# Interface mutations in a minibinder against a Pseudovibrio TetR regulator

The target was a TetR-family transcriptional regulator from Pseudovibrio. Its largely helical site combined exposed aromatic and aliphatic side chains with charged groups and a short loop.

Target sequence, possibly one domain of the protein: MLLRDKRAVKSRSALIEAGLAELPVNPTASLTEIAEIAGIGRATLYRHFASREALIEEILAVSFDDLVNALMPMENENLRGKKAMLRAVELMMPLANKLRFLSTFWVEGERVLSKDPRYAMMENETILAIEQAKQDGDIRKDMPTRWVMNTYDMLIFTAWDMNARGEASIEEVTRLLTTTFFEGVSPKS

Starting 66-residue minibinder: MSAYEQLLDLAEKIQNALFLDDDPEKAIRYYQEMVELLKKHPEFADKFNKGVFYIFHAYDQYKRNQ

Predicted starting complex, target first:
Amino acid sequence: MLLRDKRAVKSRSALIEAGLAELPVNPTASLTEIAEIAGIGRATLYRHFASREALIEEILAVSFDDLVNALMPMENENLRGKKAMLRAVELMMPLANKLRFLSTFWVEGERVLSKDPRYAMMENETILAIEQAKQDGDIRKDMPTRWVMNTYDMLIFTAWDMNARGEASIEEVTRLLTTTFFEGVSPKS
Amino acid sequence: MSAYEQLLDLAEKIQNALFLDDDPEKAIRYYQEMVELLKKHPEFADKFNKGVFYIFHAYDQYKRNQ
């Protein structure tokens, strides 16, 4: 990689990282405000991104790709049902900032990511894992799969939100999520 | 325009009413329009109910940090 090319990659990455960190906290931040945070001049900024929307779309694409890649180890682990659901949570929780970005910019994400076939495939794989967990006796068969999936998704959201606010570590929110989902909140005797 | 695209346009109007206008009453009026459209297209209800939750949650977090 030529030295100039290395600088351009570094500047683009700095803008993406600054946007990822700042936009969930300050969703109205301008493109030039993000560049200032990244230490990037105006001319360099516009060389990489023509608009705020272009930056957001790139952060969404990078964040989604990172999520997909984080789940790749599962292809070789041959997990099913409950074990697959627990493993996915374990792999996703360290990506709390990317999950926060995806939910904060949900509208933009639906416009951009719905065209990526991996988006639908992840949903289908979650549905399959839930059906397997029902077959294995780990999830009640009398609950609709869509209800179970929505509950799982919202508990993941709750866990990363607590972690993002500094209320609990990744390890603790993972434990709270998995305990709540598979056992509930009631004490068992 | 497809029902999905109409729903997504309404979600965008909700988002803009909150973050650009700082007008949650206007956002709620757009949400009410979305609810009526979802009655005609219940296949999209799970997706857009979740999306609207994320939009309002992000706004609540943004307002707390002001």

The binder approached through helices 1 and 3, which covered target W106, V107, M154 and F157 and reached the loop residues P27 and T28. All effects described here were derived from predicted structures assessed at the interface, so both structures and outcomes were computed rather than measured. Each trial mutated the best design so far, the incumbent, and was compared with it.

## Contacts around the target loop

Trial 1 combined F19H and Q61N. Binder F19 had rested against target P27 and T28, while Q61 grazed target R165. With both mutations, binding was expected to fall sharply relative to the starting design. No reliable pose emerged; a more polar residue may have suited the loop poorly, but the two effects were inseparable.

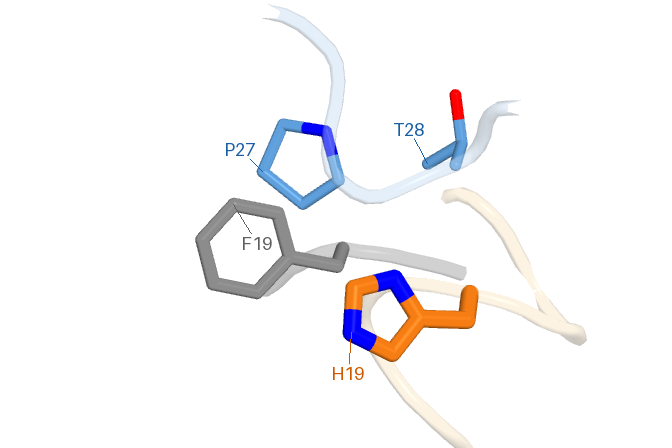
F19H overlaid on the earlier pose near target P27 and T28, with the old side chain gray, the new orange and target residues blue. The close-ups each come from a single predicted structure, whose polar contacts are dashed; the discussion ignores those that don't recur across predictions.

Trial 2 changed the same two residues through F19L and Q61V. The pair was predicted to be strongly affinity-enhancing and became the incumbent. L19 retained target P27, and V61 gained a contact with target V25. Aliphatic side chains plausibly suited this nonpolar patch, although neither mutation could be credited alone.

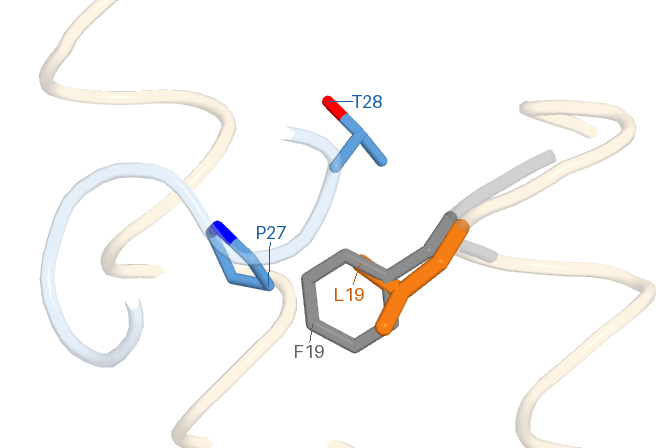
F19L beside target P27 and T28.

Trial 3, N65V, replaced an asparagine that hydrogen-bonded to the backbone of target V25. It hindered modelled binding and was discarded. Valine lay against V25, but this apparently did not repay the lost hydrogen bond. Binder Y62 also exchanged packing on target T28 for a hydrogen bond.

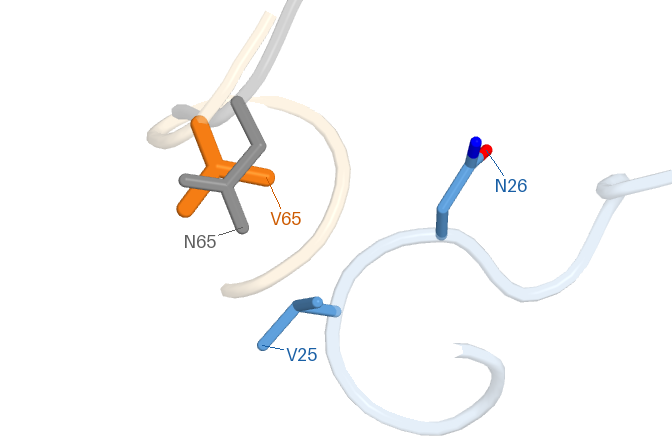
N65V beside target V25 and N26.

## The W106 patch and its surroundings

Trial 4, K47R, altered a lysine that lay against target W106 and formed a salt bridge with E110. Binding was expected to stay about level, and K47 was retained. Arginine paired with both target E110 and E123 but left W106, so the gain and loss may have cancelled.

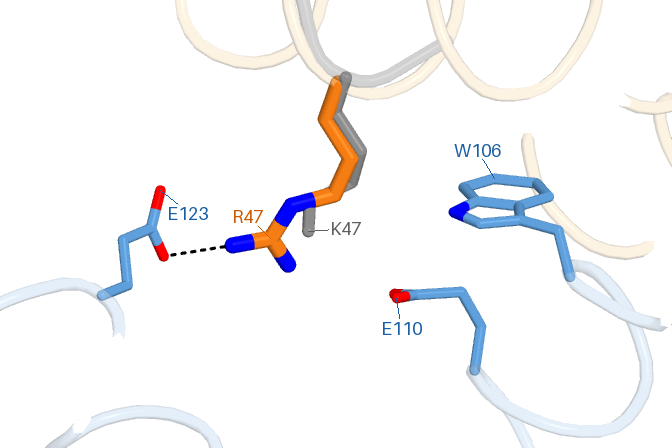
K47R with target W106, E110 and E123.

Trial 5 introduced A11P in helix 1, where alanine lightly contacted target W106 and V107. The change was predicted to reduce affinity greatly, and the binder could not be placed with confidence. Proline lacks a backbone amide hydrogen and probably distorted this contact-bearing helix.

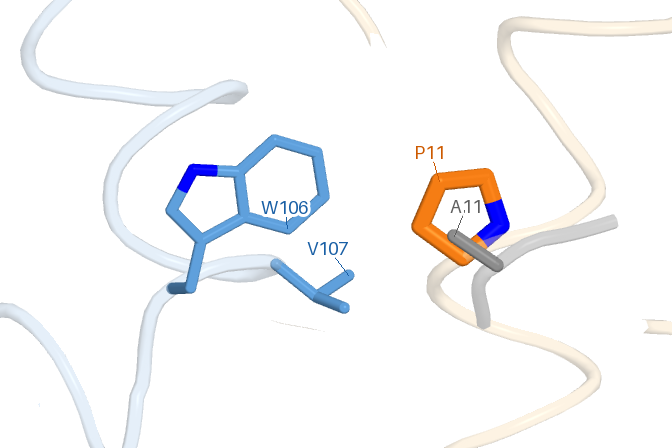
A11P overlaid on the earlier pose near target W106 and V107.

Trial 6, Y54R, replaced a ring nestled against target S103, W106 and F157. It severely hindered predicted binding, leaving no dependable pose. A flexible, charged side chain was probably a poor substitute for a ring in this aromatic patch.

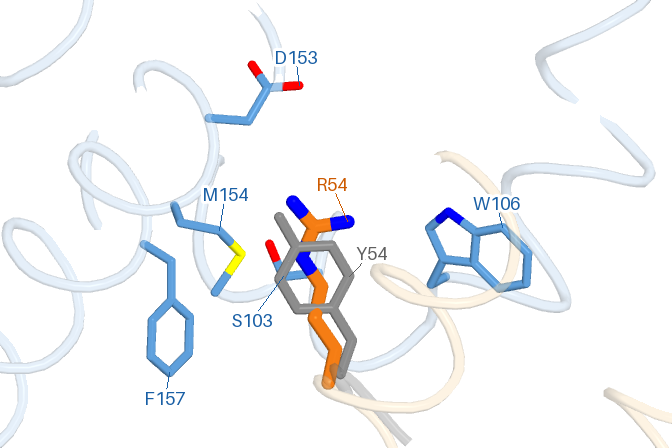
Y54R overlaid on the earlier pose near target S103, W106, D153, M154 and F157.

Trial 7, L19I, moved the branch point of a side chain touching target P27. Binding was expected to remain essentially unchanged, and L19 stayed. Isoleucine also contacted P27, suggesting that the loop accepted either aliphatic shape.

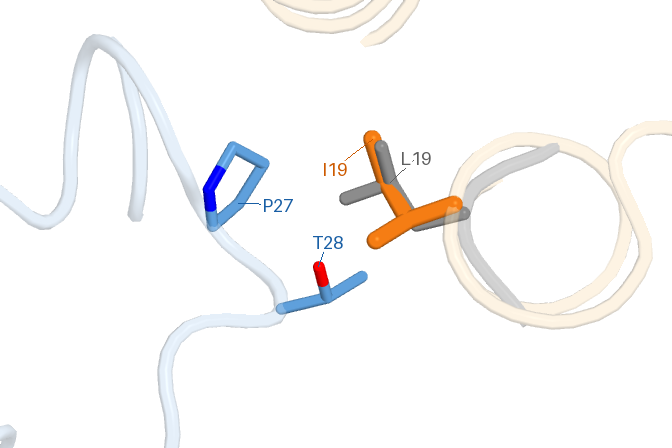
L19I beside target P27 and T28.

Trial 8, Q15K, replaced a glutamine that packed against target V107 and hydrogen-bonded to E108. The mutation was strongly affinity-reducing in the model and gave no credible pose. Although lysine might have paired with E108, the neutral amide's length and bonding geometry apparently mattered more.

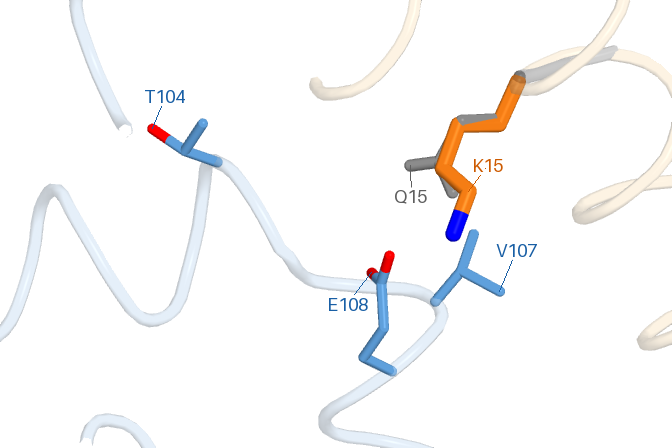
Q15K overlaid on the earlier pose near target T104, V107 and E108.

Trial 9, Y54H, shrank the ring facing target S103, W106 and F157. It markedly hindered computed binding. Histidine kept all three partners and added a hydrogen bond to S103, while binder R64 approached the like-charged target R165. These contacts did not readily explain so large a loss; a smaller, more polar ring may have covered the patch less well.

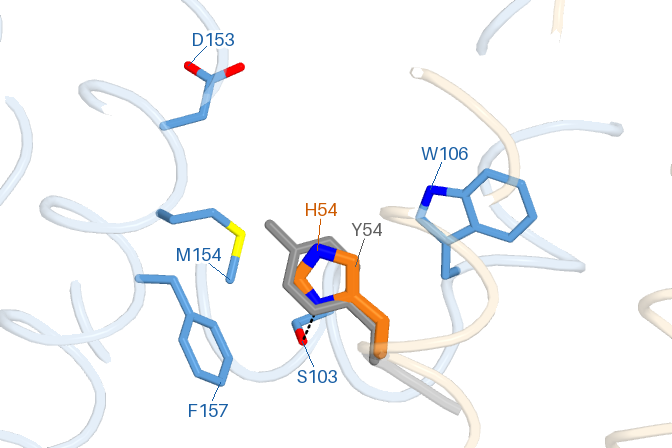
Y54H with target S103, W106, D153, M154 and F157.

Trial 10, G51L, added a side chain where glycine just brushed target W106. Binding was expected to drop steeply relative to the incumbent. No confident placement was found, perhaps because leucine prevented helix 3 from approaching closely.

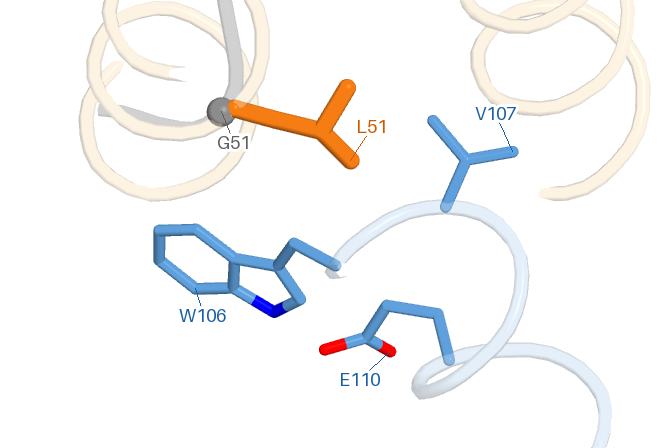
G51L near target W106, V107 and E110.

Trial 11 paired G51H, at the same glycine, with E43D, at a position lacking steady target contact. The variant was predicted to be strongly affinity-reducing and had no reliable pose. Given the leucine result, crowding at position 51 was the likelier cause, though E43D was not tested alone.

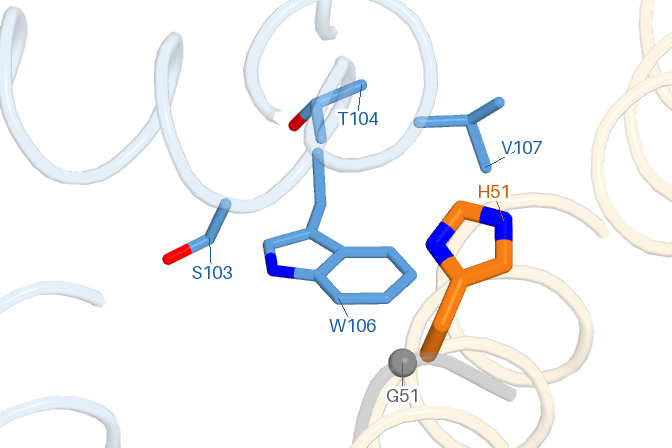
G51H near target S103, T104, W106 and V107.

## Packing along the two helices

Trial 12, Y62K, replaced a tyrosine lying against target P27 and T28. It helped predicted binding and joined F19L and Q61V in the incumbent. Lysine kept both contacts, presumably through its methylene chain, and binder R64 came close to target R165, a potentially repulsive pairing. The contacts therefore left the improvement unexplained.

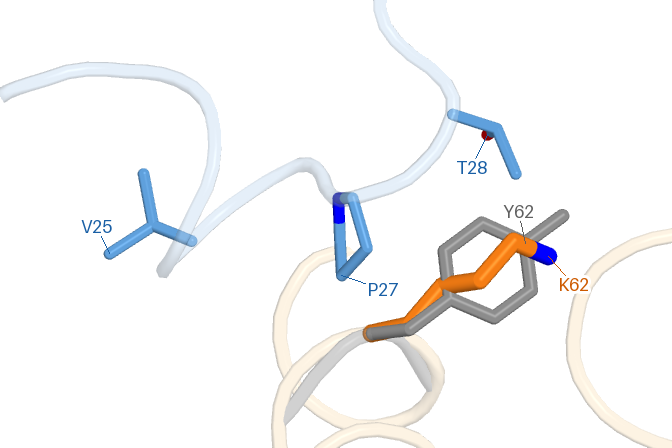
Y62K beside target V25, P27 and T28.

Trial 13, Y54F, removed the hydroxyl from the ring contacting target S103, W106 and F157. Binding was expected to stay roughly level, so Y54 remained. Phenylalanine preserved the same packing. Together with the arginine and histidine variants, this suggested that the six-membered aromatic ring mattered and the hydroxyl was dispensable.

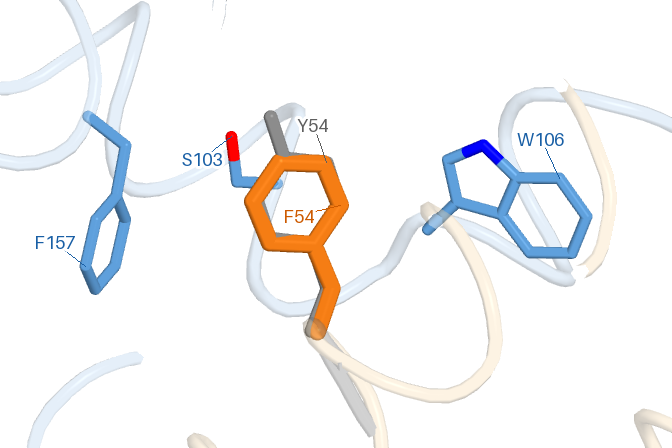
Y54F with target S103, W106 and F157.

Trial 14 combined L8I and V61M. Binder L8 had contacted target W106, V107, E110 and R111, and V61 had met target V25. The pair greatly reduced computed affinity. Neither new residue held a steady target contact, which suggested that hydrophobicity without the matching shape was insufficient, though either mutation could have been responsible.

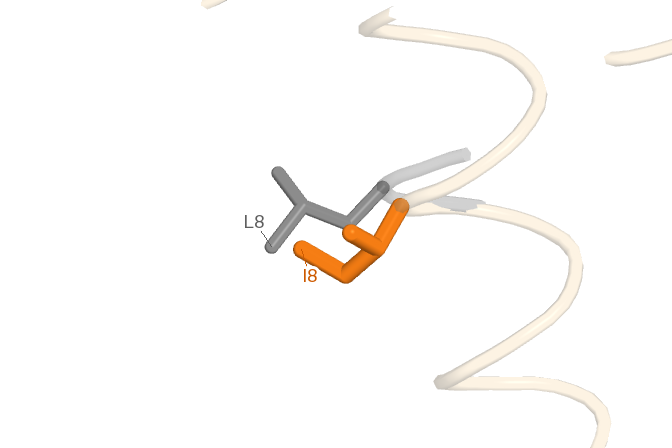
L8I with the old binder overlaid on the new pose and no target residue near enough to draw.

## The charged rim

Trial 15 combined L19S and K50T. In this incumbent, L19 only skimmed target P27 and T28, while K50 formed a salt bridge with target D153. The mutations severely hindered modelled binding, and no trustworthy pose resulted. Loss of the charge pair, of nonpolar surface near the loop, or of both may have been the cause.

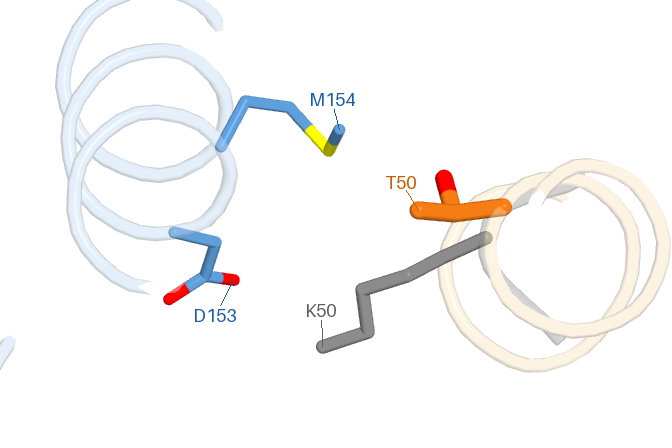
K50T overlaid on the earlier pose near target D153 and M154.

Trial 16, D46L, replaced an aspartate that formed a salt bridge with target R146 and a hydrogen bond with N150. Binding was expected to decrease relative to the incumbent. Leucine packed against both residues, while binder K47 lost contact with target W106. As at position 65, nonpolar contact seemed an inadequate replacement for polar bonding.

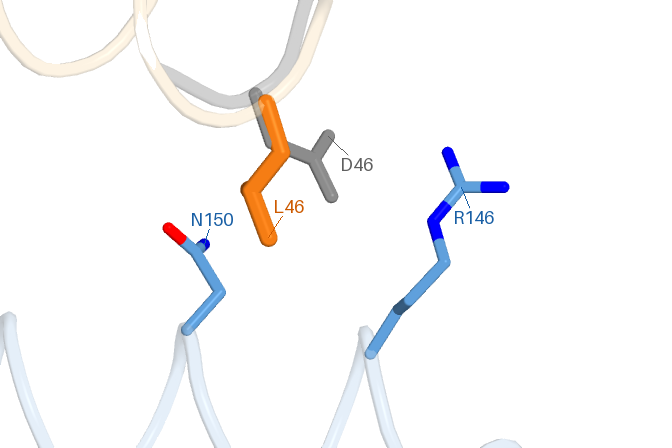
D46L beside target R146 and N150.

Trial 17 combined Y4F and V61S. Binder Y4 had hydrogen-bonded to target E110, and V61 had rested on target V25. The variant was predicted to lower affinity substantially. F4, lacking the hydroxyl, scarcely reached E110, and S61 had no steady partner. Binder H57, K62 and N65 also lost their respective contacts with target W160, T28 and V25. The end of helix 3 may have loosened, but neither mutation was isolated.

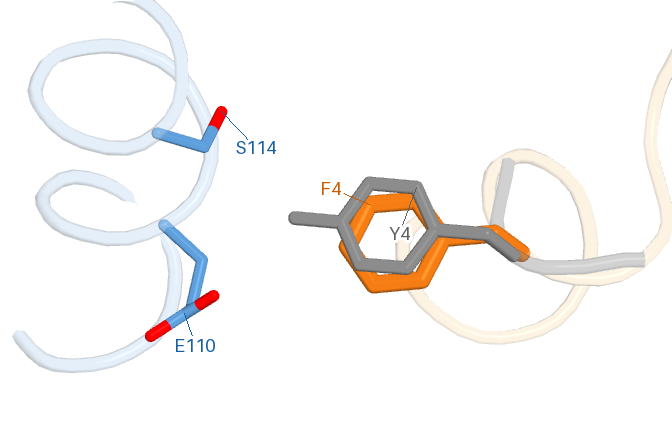
Y4F beside target E110 and S114.

Trial 18 combined D9S and A11G. Binder D9 had formed a salt bridge with target R111, and A11 had lightly touched target W106 and V107. The pair greatly hindered predicted binding and yielded no convincing pose. Serine removed a charge and glycine may have destabilized helix 1; either could have contributed.

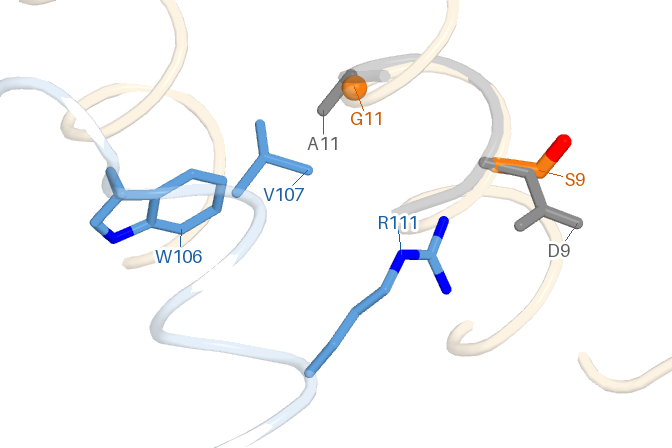
D9S and A11G overlaid on the earlier pose near target W106, V107 and R111.

## The interface as a whole

The best design carried F19L, Q61V and Y62K. Its interface was confidently modelled, and it was predicted to bind far better than the starting design.

Final sequence: MSAYEQLLDLAEKIQNALLLDDDPEKAIRYYQEMVELLKKHPEFADKFNKGVFYIFHAYDVKKRNQ

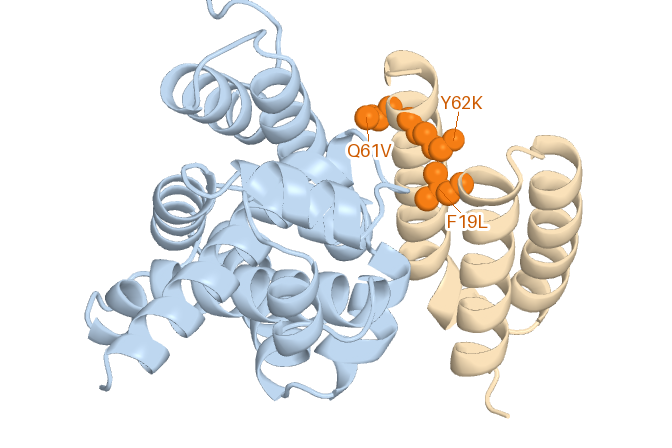
The final complex, with the target pale blue, the binder pale orange and side chains differing from the start as orange spheres.

At the centre, the predictions favored tyrosine or phenylalanine at binder position 54 against target W106 and F157, with glycine at 51. Binder L8, F48, F53, I55 and H57 supplied further packing, although none was tested alone. Near the target loop, the favored residues were leucine or isoleucine at 19, valine at 61 and lysine at 62.

Around this core, the predictions favored keeping polar partners: binder Q15 with target E108, D46 with R146 and N150, and N65 with the V25 backbone. Lysine or arginine served at 47 opposite target E110. Support for binder Y4, D9 and K50 came only from paired mutations, and the salt bridge from binder E12 to target R111 went untested. The predictions disfavored bulk at 51, arginine or histidine at 54, helix-breaking residues at 11, and the exchange of established polar bonds for nonpolar contact.